# Fitting a minibinder to a strand edge and sheet face of VirK

This site on the Legionella protein VirK poses a mixed chemical problem. An exposed strand edge offers backbone hydrogen bonds, while the sheet beside it mingles greasy, aromatic and charged side chains. A binder must cover the nonpolar patches without stranding the polar groups. All structures and binding outcomes here are computed, not measured.

Target: MRTATGLAAALLALSAEASDLSSFAEVAEAVKEGKALSFVTALNACESDIPSADITTAITPNAVMLVNGSKVTASDRHFTLNDPSLPGEAVFGYSKFELQASGTATVKITLLRAADYSKIREFQMRCELGKGFKVFAK

Starting 94-residue minibinder: MIRVRFIGDESQDLDEVVDDLIEQLGKSDISRDPAFNVLLEFADLFADSDADDVLRPNLGLSEEQARRLIAALRSQDSPAAEFLARQIARALEQ

Structure prediction before any mutation:
């Protein structure tokens, strides 16, 4: 039998309505409309005080603010036992996102011990909207 | 998951939001509550140097309301609540 069977192209409906928001104005409007925002950060495409790595994160914070029409901020806390720097230890990662009207984004990450919320370490990345930092509305 | 947004130029009544948060803190453990991130954003909003009008009348967040939030958090006697209380307290000191 020949290999002509892979033909059923599932033209998956392209729920690809989720193109990234390419300007601050689009992001701000999505906040005003109450849309859920996914923040996608490519570590290798940002300036940071940590070693670069081929890591991309996607976080959908449940708390988002538009401040004075000029800045979008968001916070997220996630739990893990598998942080590469602290394998097996229960840790919260606290991510703080700030997107300026200029399109400059900062992502600050604080690692906290889950047992007592003591700070383990903190680091920061600076990215540009549409490059190392992308926002999708749903 | 509950999505929360705050728009600093047309927010409804931040005073009501603070009162609801305090009431909720009397009823549920903040360490398991989606409101955890909301309280982090409030602490950061108060401390944000670019939000120099955080105490504007239309935002409603006052030093008195921040102290009420701190007291409500500390009544839970948990590491998560104490962490949040410390974030708010640091914002007041700045």
């Amino acid at each position: 039998m020949r290999t002509a069977t892979g033909l059923a192209a599932a033209l998956l409906a392209l729920s690809a309505e989720a193109s990234d928001l390419s300007s601050f104005a689009e992001v701000a409007e999505a906040v005003k409309e109450g849309k859920a925002l996914s923040f996608v950060t490519a570590l290798n495409a940002c300036e940071s005080d940590i070693p670069s790595a081929d890591i991309t994160t996607a976080i959908t914070p449940n708390a988002v603010m538009l401040v004075n029409g000029s800045k979008v901020t968001a916070s997220d806390r996630h739990f893990t036992l598998n942080d590469p720097s602290l394998p097996g230890e229960a840790v919260f990662g606290y991510s703080k996102f700030e997107l300026q009207a200029s399109g400059t984004a900062t992502v600050k990450i604080t690692l906290l011990r889950a047992a007592d919320y003591s700070k383990i370490r903190e680091f920061q990345m600076r990215c540009e909207l549409g490059k190392g930092f992308k926002v999708f509305a749903k | 998951m509950i999505r929360v947004r705050f728009i600093g130029d047309e927010s409804q009544d931040l005073d009501e939001v603070v009162d609801d948060l305090i009431e909720q803190l009397g009823k549920s453990d903040i360490s398991r509550d989606p409101a955890f991130n909301v309280l982090l954003e409030f602490a950061d909003l108060f401390a944000d140097s670019d939000a120099d009008d955080v105490l504007r009348p239309n935002l409603g967040l006052s030093e008195e309301q921040a102290r009420r939030l701190i007291a409500a958090l500390r009544s839970q006697d948990s590491p998560a609540a104490e962490f949040l209380a410390r974030q708010i307290a640091r914002a007041l000191e700045q």

In the starting model, the binder's first strand pairs with the target's edge at N62 to L66, helix 2 lies across the sheet, and helix 5 meets target L112 and Y117. Each variant changes the working design, the best binder so far, and is judged against it.

## Helix 2 and the paired strand

The first change is D44I. Binder D44 rests against target K96 and forms a salt bridge with it. Binding after D44I is predicted to be reduced, and the starting design stays. The model cannot place the variant reliably. Isoleucine has no charge to offer the lysine, which probably explains the loss.

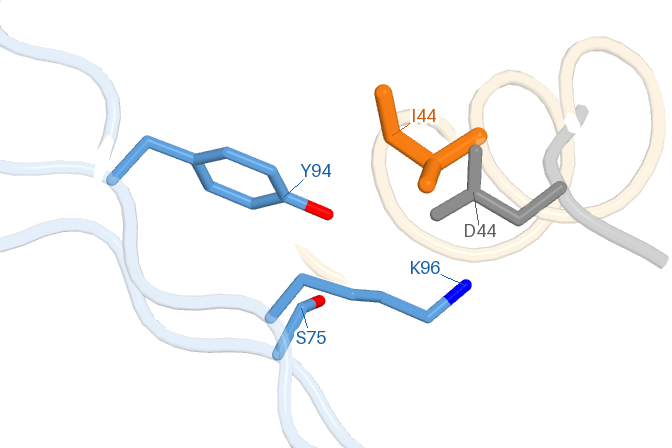
D44I near target S75, Y94 and K96, with the old side chain gray, the new one orange and the target's residues blue. Dashes in these pictures mark polar contacts in a single prediction; only those that persist from model to model count as bonds in the text.

F6Y adds a hydroxyl to a binder residue that lies against target M65 and shares backbone hydrogen bonds with V64 and L66. With F6Y, predicted binding improves, and this becomes the working design. Y6 now leans on target K32 and L66, while binder I7 takes over M65 and pairs with L66 and N68. The strand appears to slide, perhaps because the more polar ring suits a place beside the lysine.

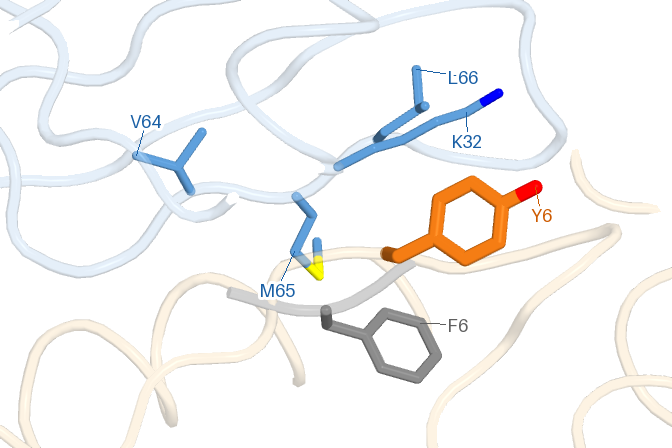
F6Y with target K32, V64, M65 and L66.

E41D shortens a well-connected side chain. Binder E41 contacts target A63, M65 and A74, hydrogen-bonds to T73 and S75, and forms a salt bridge with K96. For this variant, we'd expect weaker binding than the working design's, so it is set aside. Its placement is uncertain. Aspartate keeps the charge but probably cannot reach the same partners.

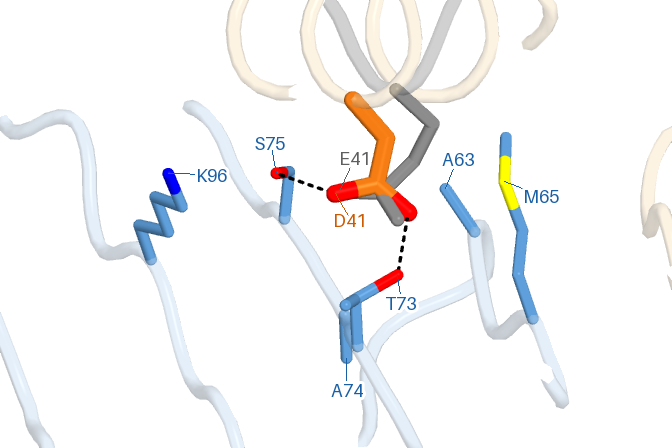
E41D among target A63, M65, T73, A74, S75 and K96.

## The strand and the patch around target R77 and Y117

Next come R3F, R32Q, F83H and R86M. Binder F83 sits against target L112 and Y117, while R3 only grazes target G34 and N62, R32 grazes R77, and R86 grazes Y117. Once these are introduced, the modelled interaction weakens sharply, and none is kept. No dependable complex emerges. Histidine may cover the nonpolar patch poorly, but the four effects cannot be separated.

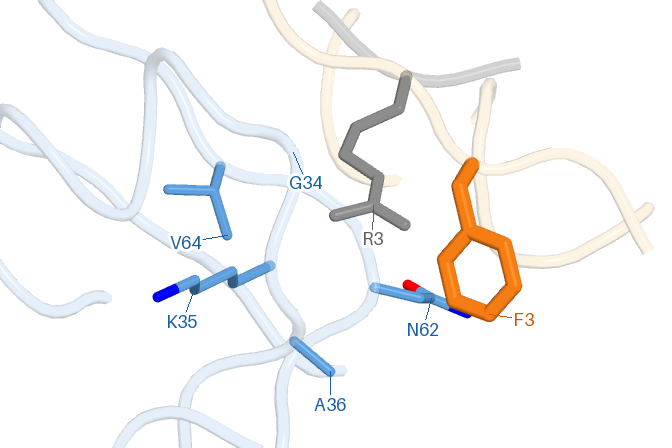
R3F near target G34, K35, A36, N62 and V64.

R5E, I7V and S31Q arrive together. Binder R5 touches target G34 and pairs with L66, I7 covers M65 and pairs with L66 and N68, and the S31 backbone bonds to R77. Following these changes, computed binding is greatly reduced, and they are dropped. The binder finds no settled position. A new negative charge near target E33 or thinner cover over M65 could be responsible.

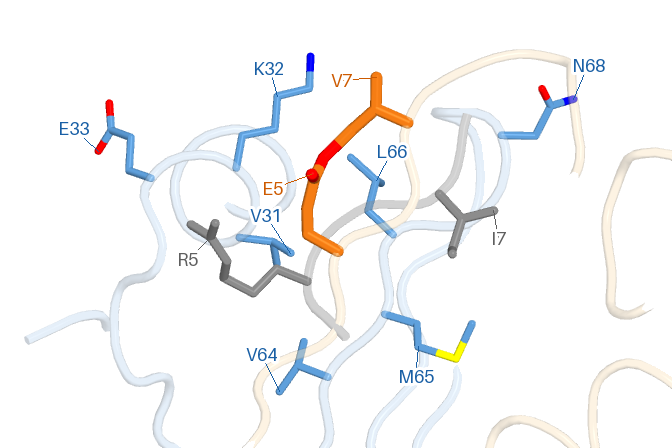
R5E and I7V beside target K32, E33, M65, L66 and N68.

S31M and S49A alter two binder loops. S31 has its backbone bond to target R77, and S49 has no lasting contact. This variant is predicted to bind more loosely and is not kept. M31 retains the bond and reaches target F92 and Y117, while A49 stays clear. Binder I7, however, loses its pairing with L66 and N68, which may outweigh the added packing.

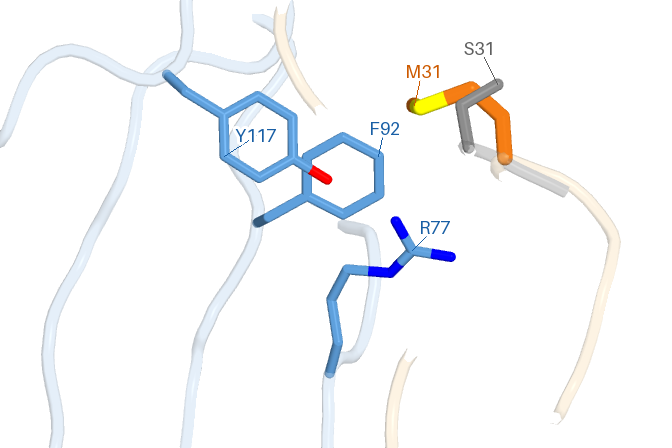
S31M with target R77, F92 and Y117.

R3M accompanies A80L. Binder R3 brushes target G34 and N62, and A80 sits against Y117. Binding after this pair is predicted to fall steeply, so both are discarded. The model gives no trustworthy arrangement. Leucine may be too bulky where alanine fits against the ring, though R3M could also contribute.

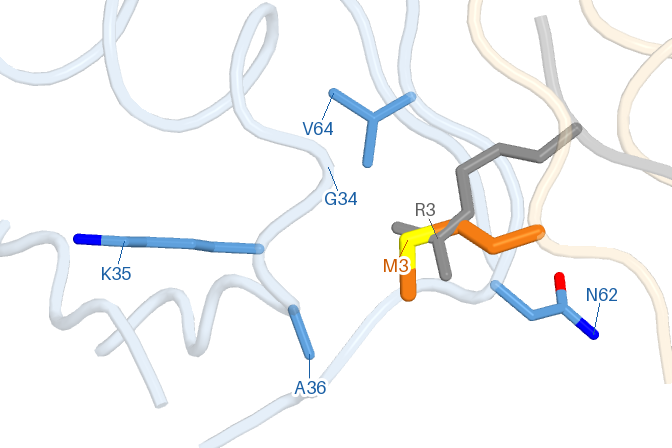
R3M near target G34, K35, A36, N62 and V64.

## The sheet face and its borders

The next variant combines E41Q, P79A and F83Y. Binder E41 holds its network with target T73, S75 and K96, P79 touches D116, and F83 meets L112 and Y117. With these changes, predicted binding weakens greatly, and the working design stands. The variant has no clear docking position. Glutamine keeps glutamate's length but cannot form the salt bridge, making it a plausible, unisolated cause.

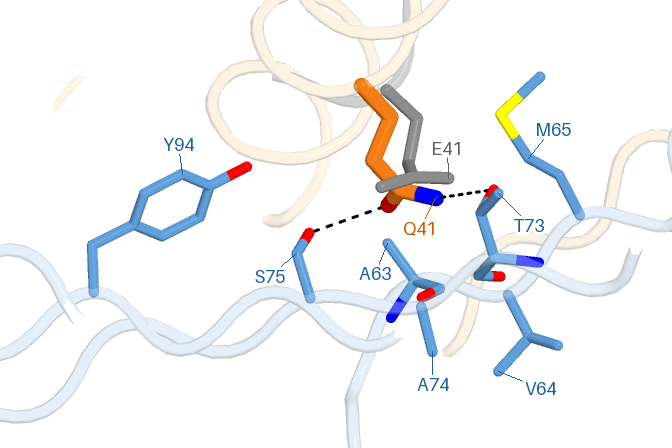
E41Q among target A63, M65, T73, S75 and Y94.

R5A and L40K follow. Binder R5 contacts target G34 and pairs with L66, while L40 lies on S75 and Y94. We'd expect weaker binding for this variant, which is set aside. K40 keeps Y94 but not S75. A5 now covers target M65 and pairs with V64 and L66, suggesting another strand shift that leaves only a methyl group over the methionine.

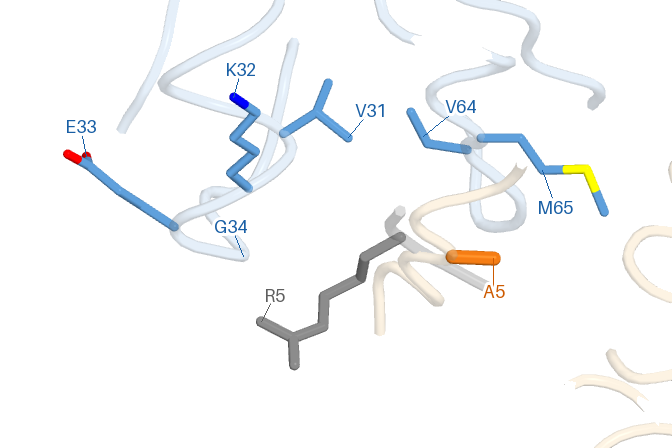
R5A beside target V31, K32, G34, V64 and M65.

G8S, F36Q and E41Q are tried together. Binder G8 skims target N68, F36 lies against R77 and Y117, and E41 engages T73, S75 and K96. Once they are introduced, the computed interaction weakens markedly, and none carries forward. No reliable complex forms in the model. Losing the aromatic ring and the carboxylate could each be costly.

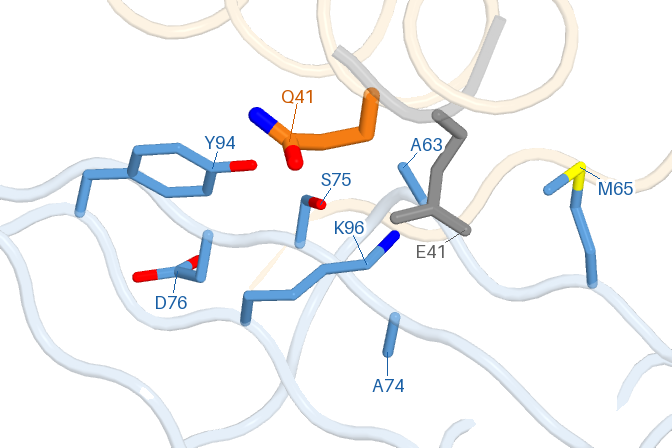
E41Q, laid onto the earlier design's pose, near target M65, S75, Y94 and K96.

F36L, V38Q and D44F all fall in helix 2. Binder F36 contacts target R77 and Y117, V38 lightly meets A63, and D44 pairs with K96. Following these changes, predicted binding is much reduced, and they are dropped. The placement is again unresolved. As with D44I, a hydrophobic group replaces the lysine's partner, although the other changes may add to the loss.

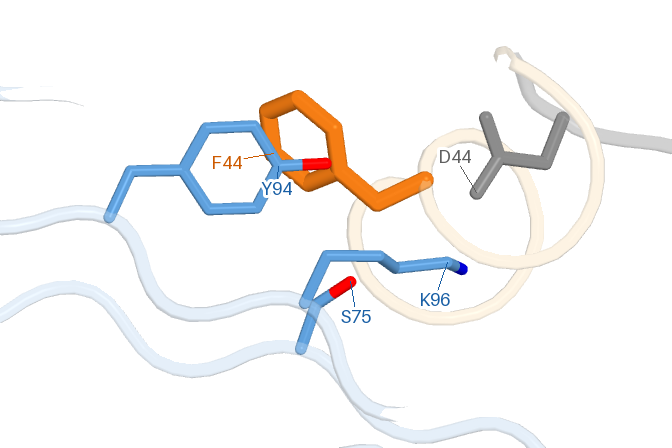
D44F, laid onto the earlier design's pose, near target S75, Y94 and K96.

## The strand and the flanking helices

G8I is paired with F83Y. Binder G8 makes only glancing contact with target N68, and F83 rests on L112 and Y117. The variant is predicted to bind more tightly and becomes the working design. I8 covers target M65 and pairs with L66 and N68, binder Y6 regains its pairing with V64, and Y83 keeps the old ring's partners. Isoleucine favors strands more than glycine does and may steady this edge, though neither change is tested alone.

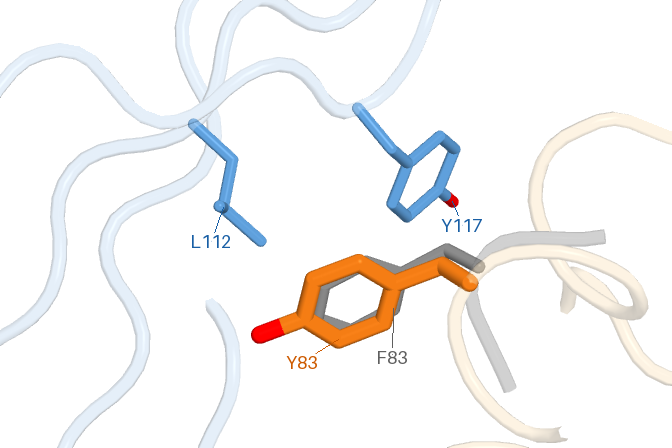
F83Y against target L112 and Y117.

Y6N, R32M and F36L come next. Binder Y6 pairs with target V64 and L66 and covers M65, R32 grazes R77, and F36 meets R77 and Y117. Binding after these changes is predicted to be far weaker, so they are discarded. The model cannot settle on a complex. Two aromatic rings disappear at once, and either could matter.

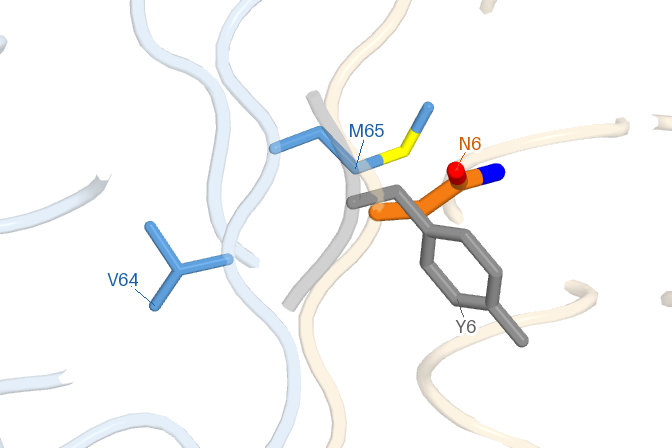
Y6N beside target V64 and M65.

I2E, L25I, L40K and E82R are spread across the binder. I2 brushes target N62, L40 contacts Y94, and L25 and E82 have no stable partner. With this set, predicted binding improves, and all four join the working design. The changed positions keep much the same contacts, with K40 presumably laying its hydrocarbon stem on Y94. Binder R3 gains target T60 and F36 gains Y94, but E41 loses A63, so the contacts offer no clear explanation. The result does suggest that lysine is tolerated at position 40.

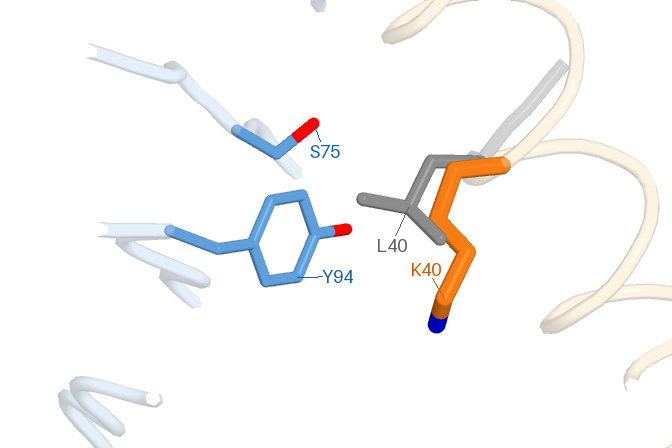
L40K near target S75 and Y94.

## The binder's loops and helix 3

L61R changes a binder loop residue with no persistent target contact. We'd expect binding on par with the working design's, which is retained. R61 also stays away from the target, consistent with the small effect, although binder D50 gains contact with target K71.

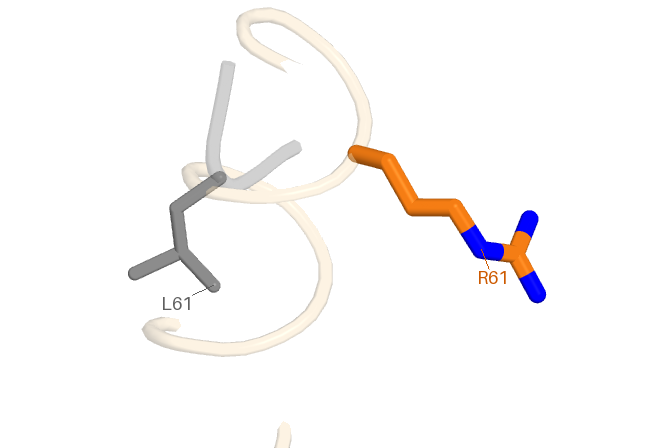
L61R, with the old binder laid onto the new pose and no target residue close enough to draw.

D9F lies just past the binder's strand, where D9 skims target N68. Once it is introduced, the modelled interaction weakens sharply, and the change is dropped. F9 reaches target K32, but binder V4 loses its pairing with N62 and V64, and R5 its bond to V31. The new ring may pull the strand out of alignment.

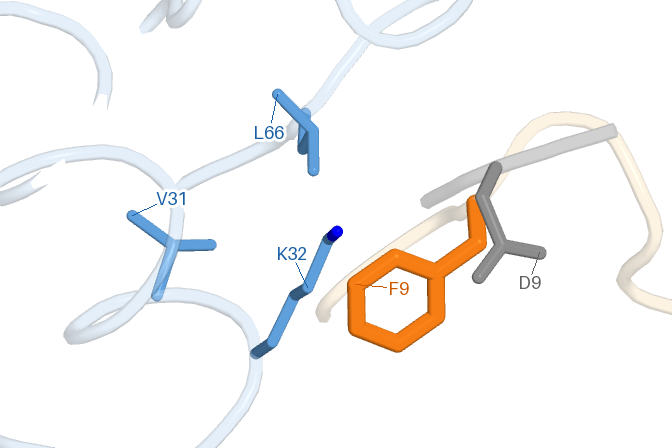
D9F, with the old binder laid onto the new pose, near target V31, K32 and L66.

V54I enlarges a helix 3 residue that has no regular target contact. Following V54I, predicted binding is essentially unaltered, and the working design stays. I54 just reaches target N68, probably too lightly to matter.

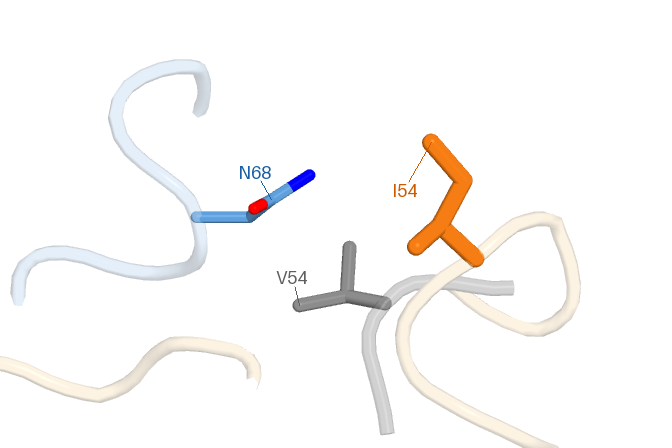
V54I near target N68.

## The strand edge and target A63

Y6F, V38M and R90E are made together. Binder Y6 pairs with target V64 and L66, V38 grazes A63, and R90 has no steady partner. This variant is predicted to bind more tightly, and all three changes are kept. F6 retains the pairing and contacts target M65, while M38 still only brushes A63 and E90 stays clear. Binder R3 gains target A36 and E41 regains A63. With I8 present and position 6 back on the M65 side, phenylalanine may suit it better than tyrosine, but the credit cannot be assigned.

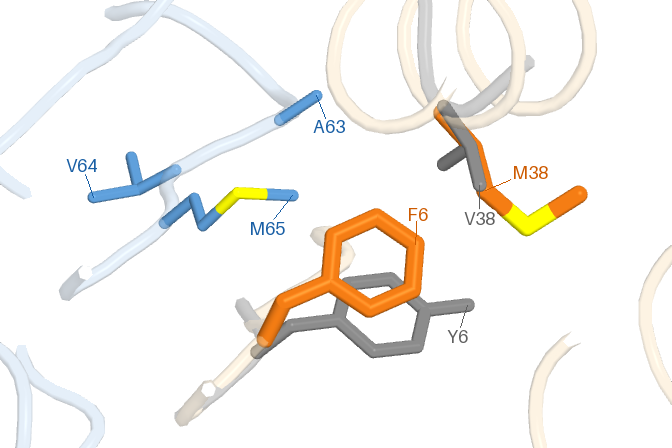
Y6F and V38M beside target A63, V64 and M65.

## What the VirK site asks of a binder

That last variant is the best overall, with a confidently modelled interface and far stronger predicted binding than the start. It carries I2E, G8I, L25I, V38M, L40K, E82R, F83Y and R90E, with position 6 restored to phenylalanine.

Final design: MERVRFIIDESQDLDEVVDDLIEQIGKSDISRDPAFNMLKEFADLFADSDADDVLRPNLGLSEEQARRLIAALRSQDSPAARYLARQIAEALEQ

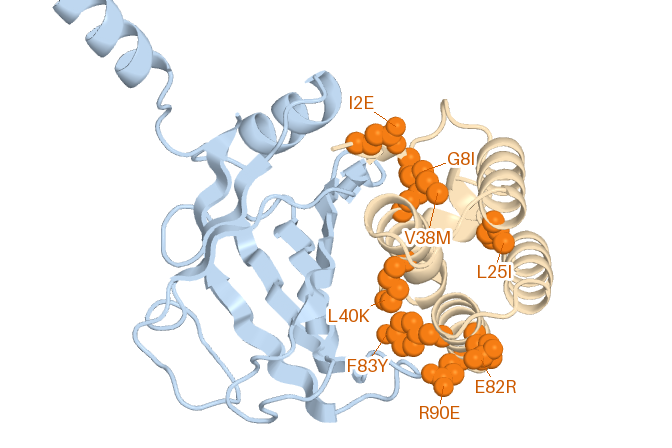
The final complex, with the target pale blue, the binder pale orange and side chains that differ from the start as orange spheres.

The predictions favor a binder strand paired along target N62, V64, L66 and N68, with hydrophobic side chains at binder positions 6 and 8 over M65. On the sheet, they favor glutamate at 41 to reach target T73, S75 and K96, and aspartate at 44 as a further partner for K96. Binder L45 covers target M65 and V67, while D33 and D48 pair with target R77 and K71.

Around target Y117, the favored design has phenylalanine at binder position 36, alanine at 80 and an aromatic ring at 83, though these preferences rest on combined changes. The predictions argue against shortening or neutralizing E41, making position 44 hydrophobic, placing phenylalanine at 9, or gaining side-chain contacts at the expense of the strand's backbone pairing.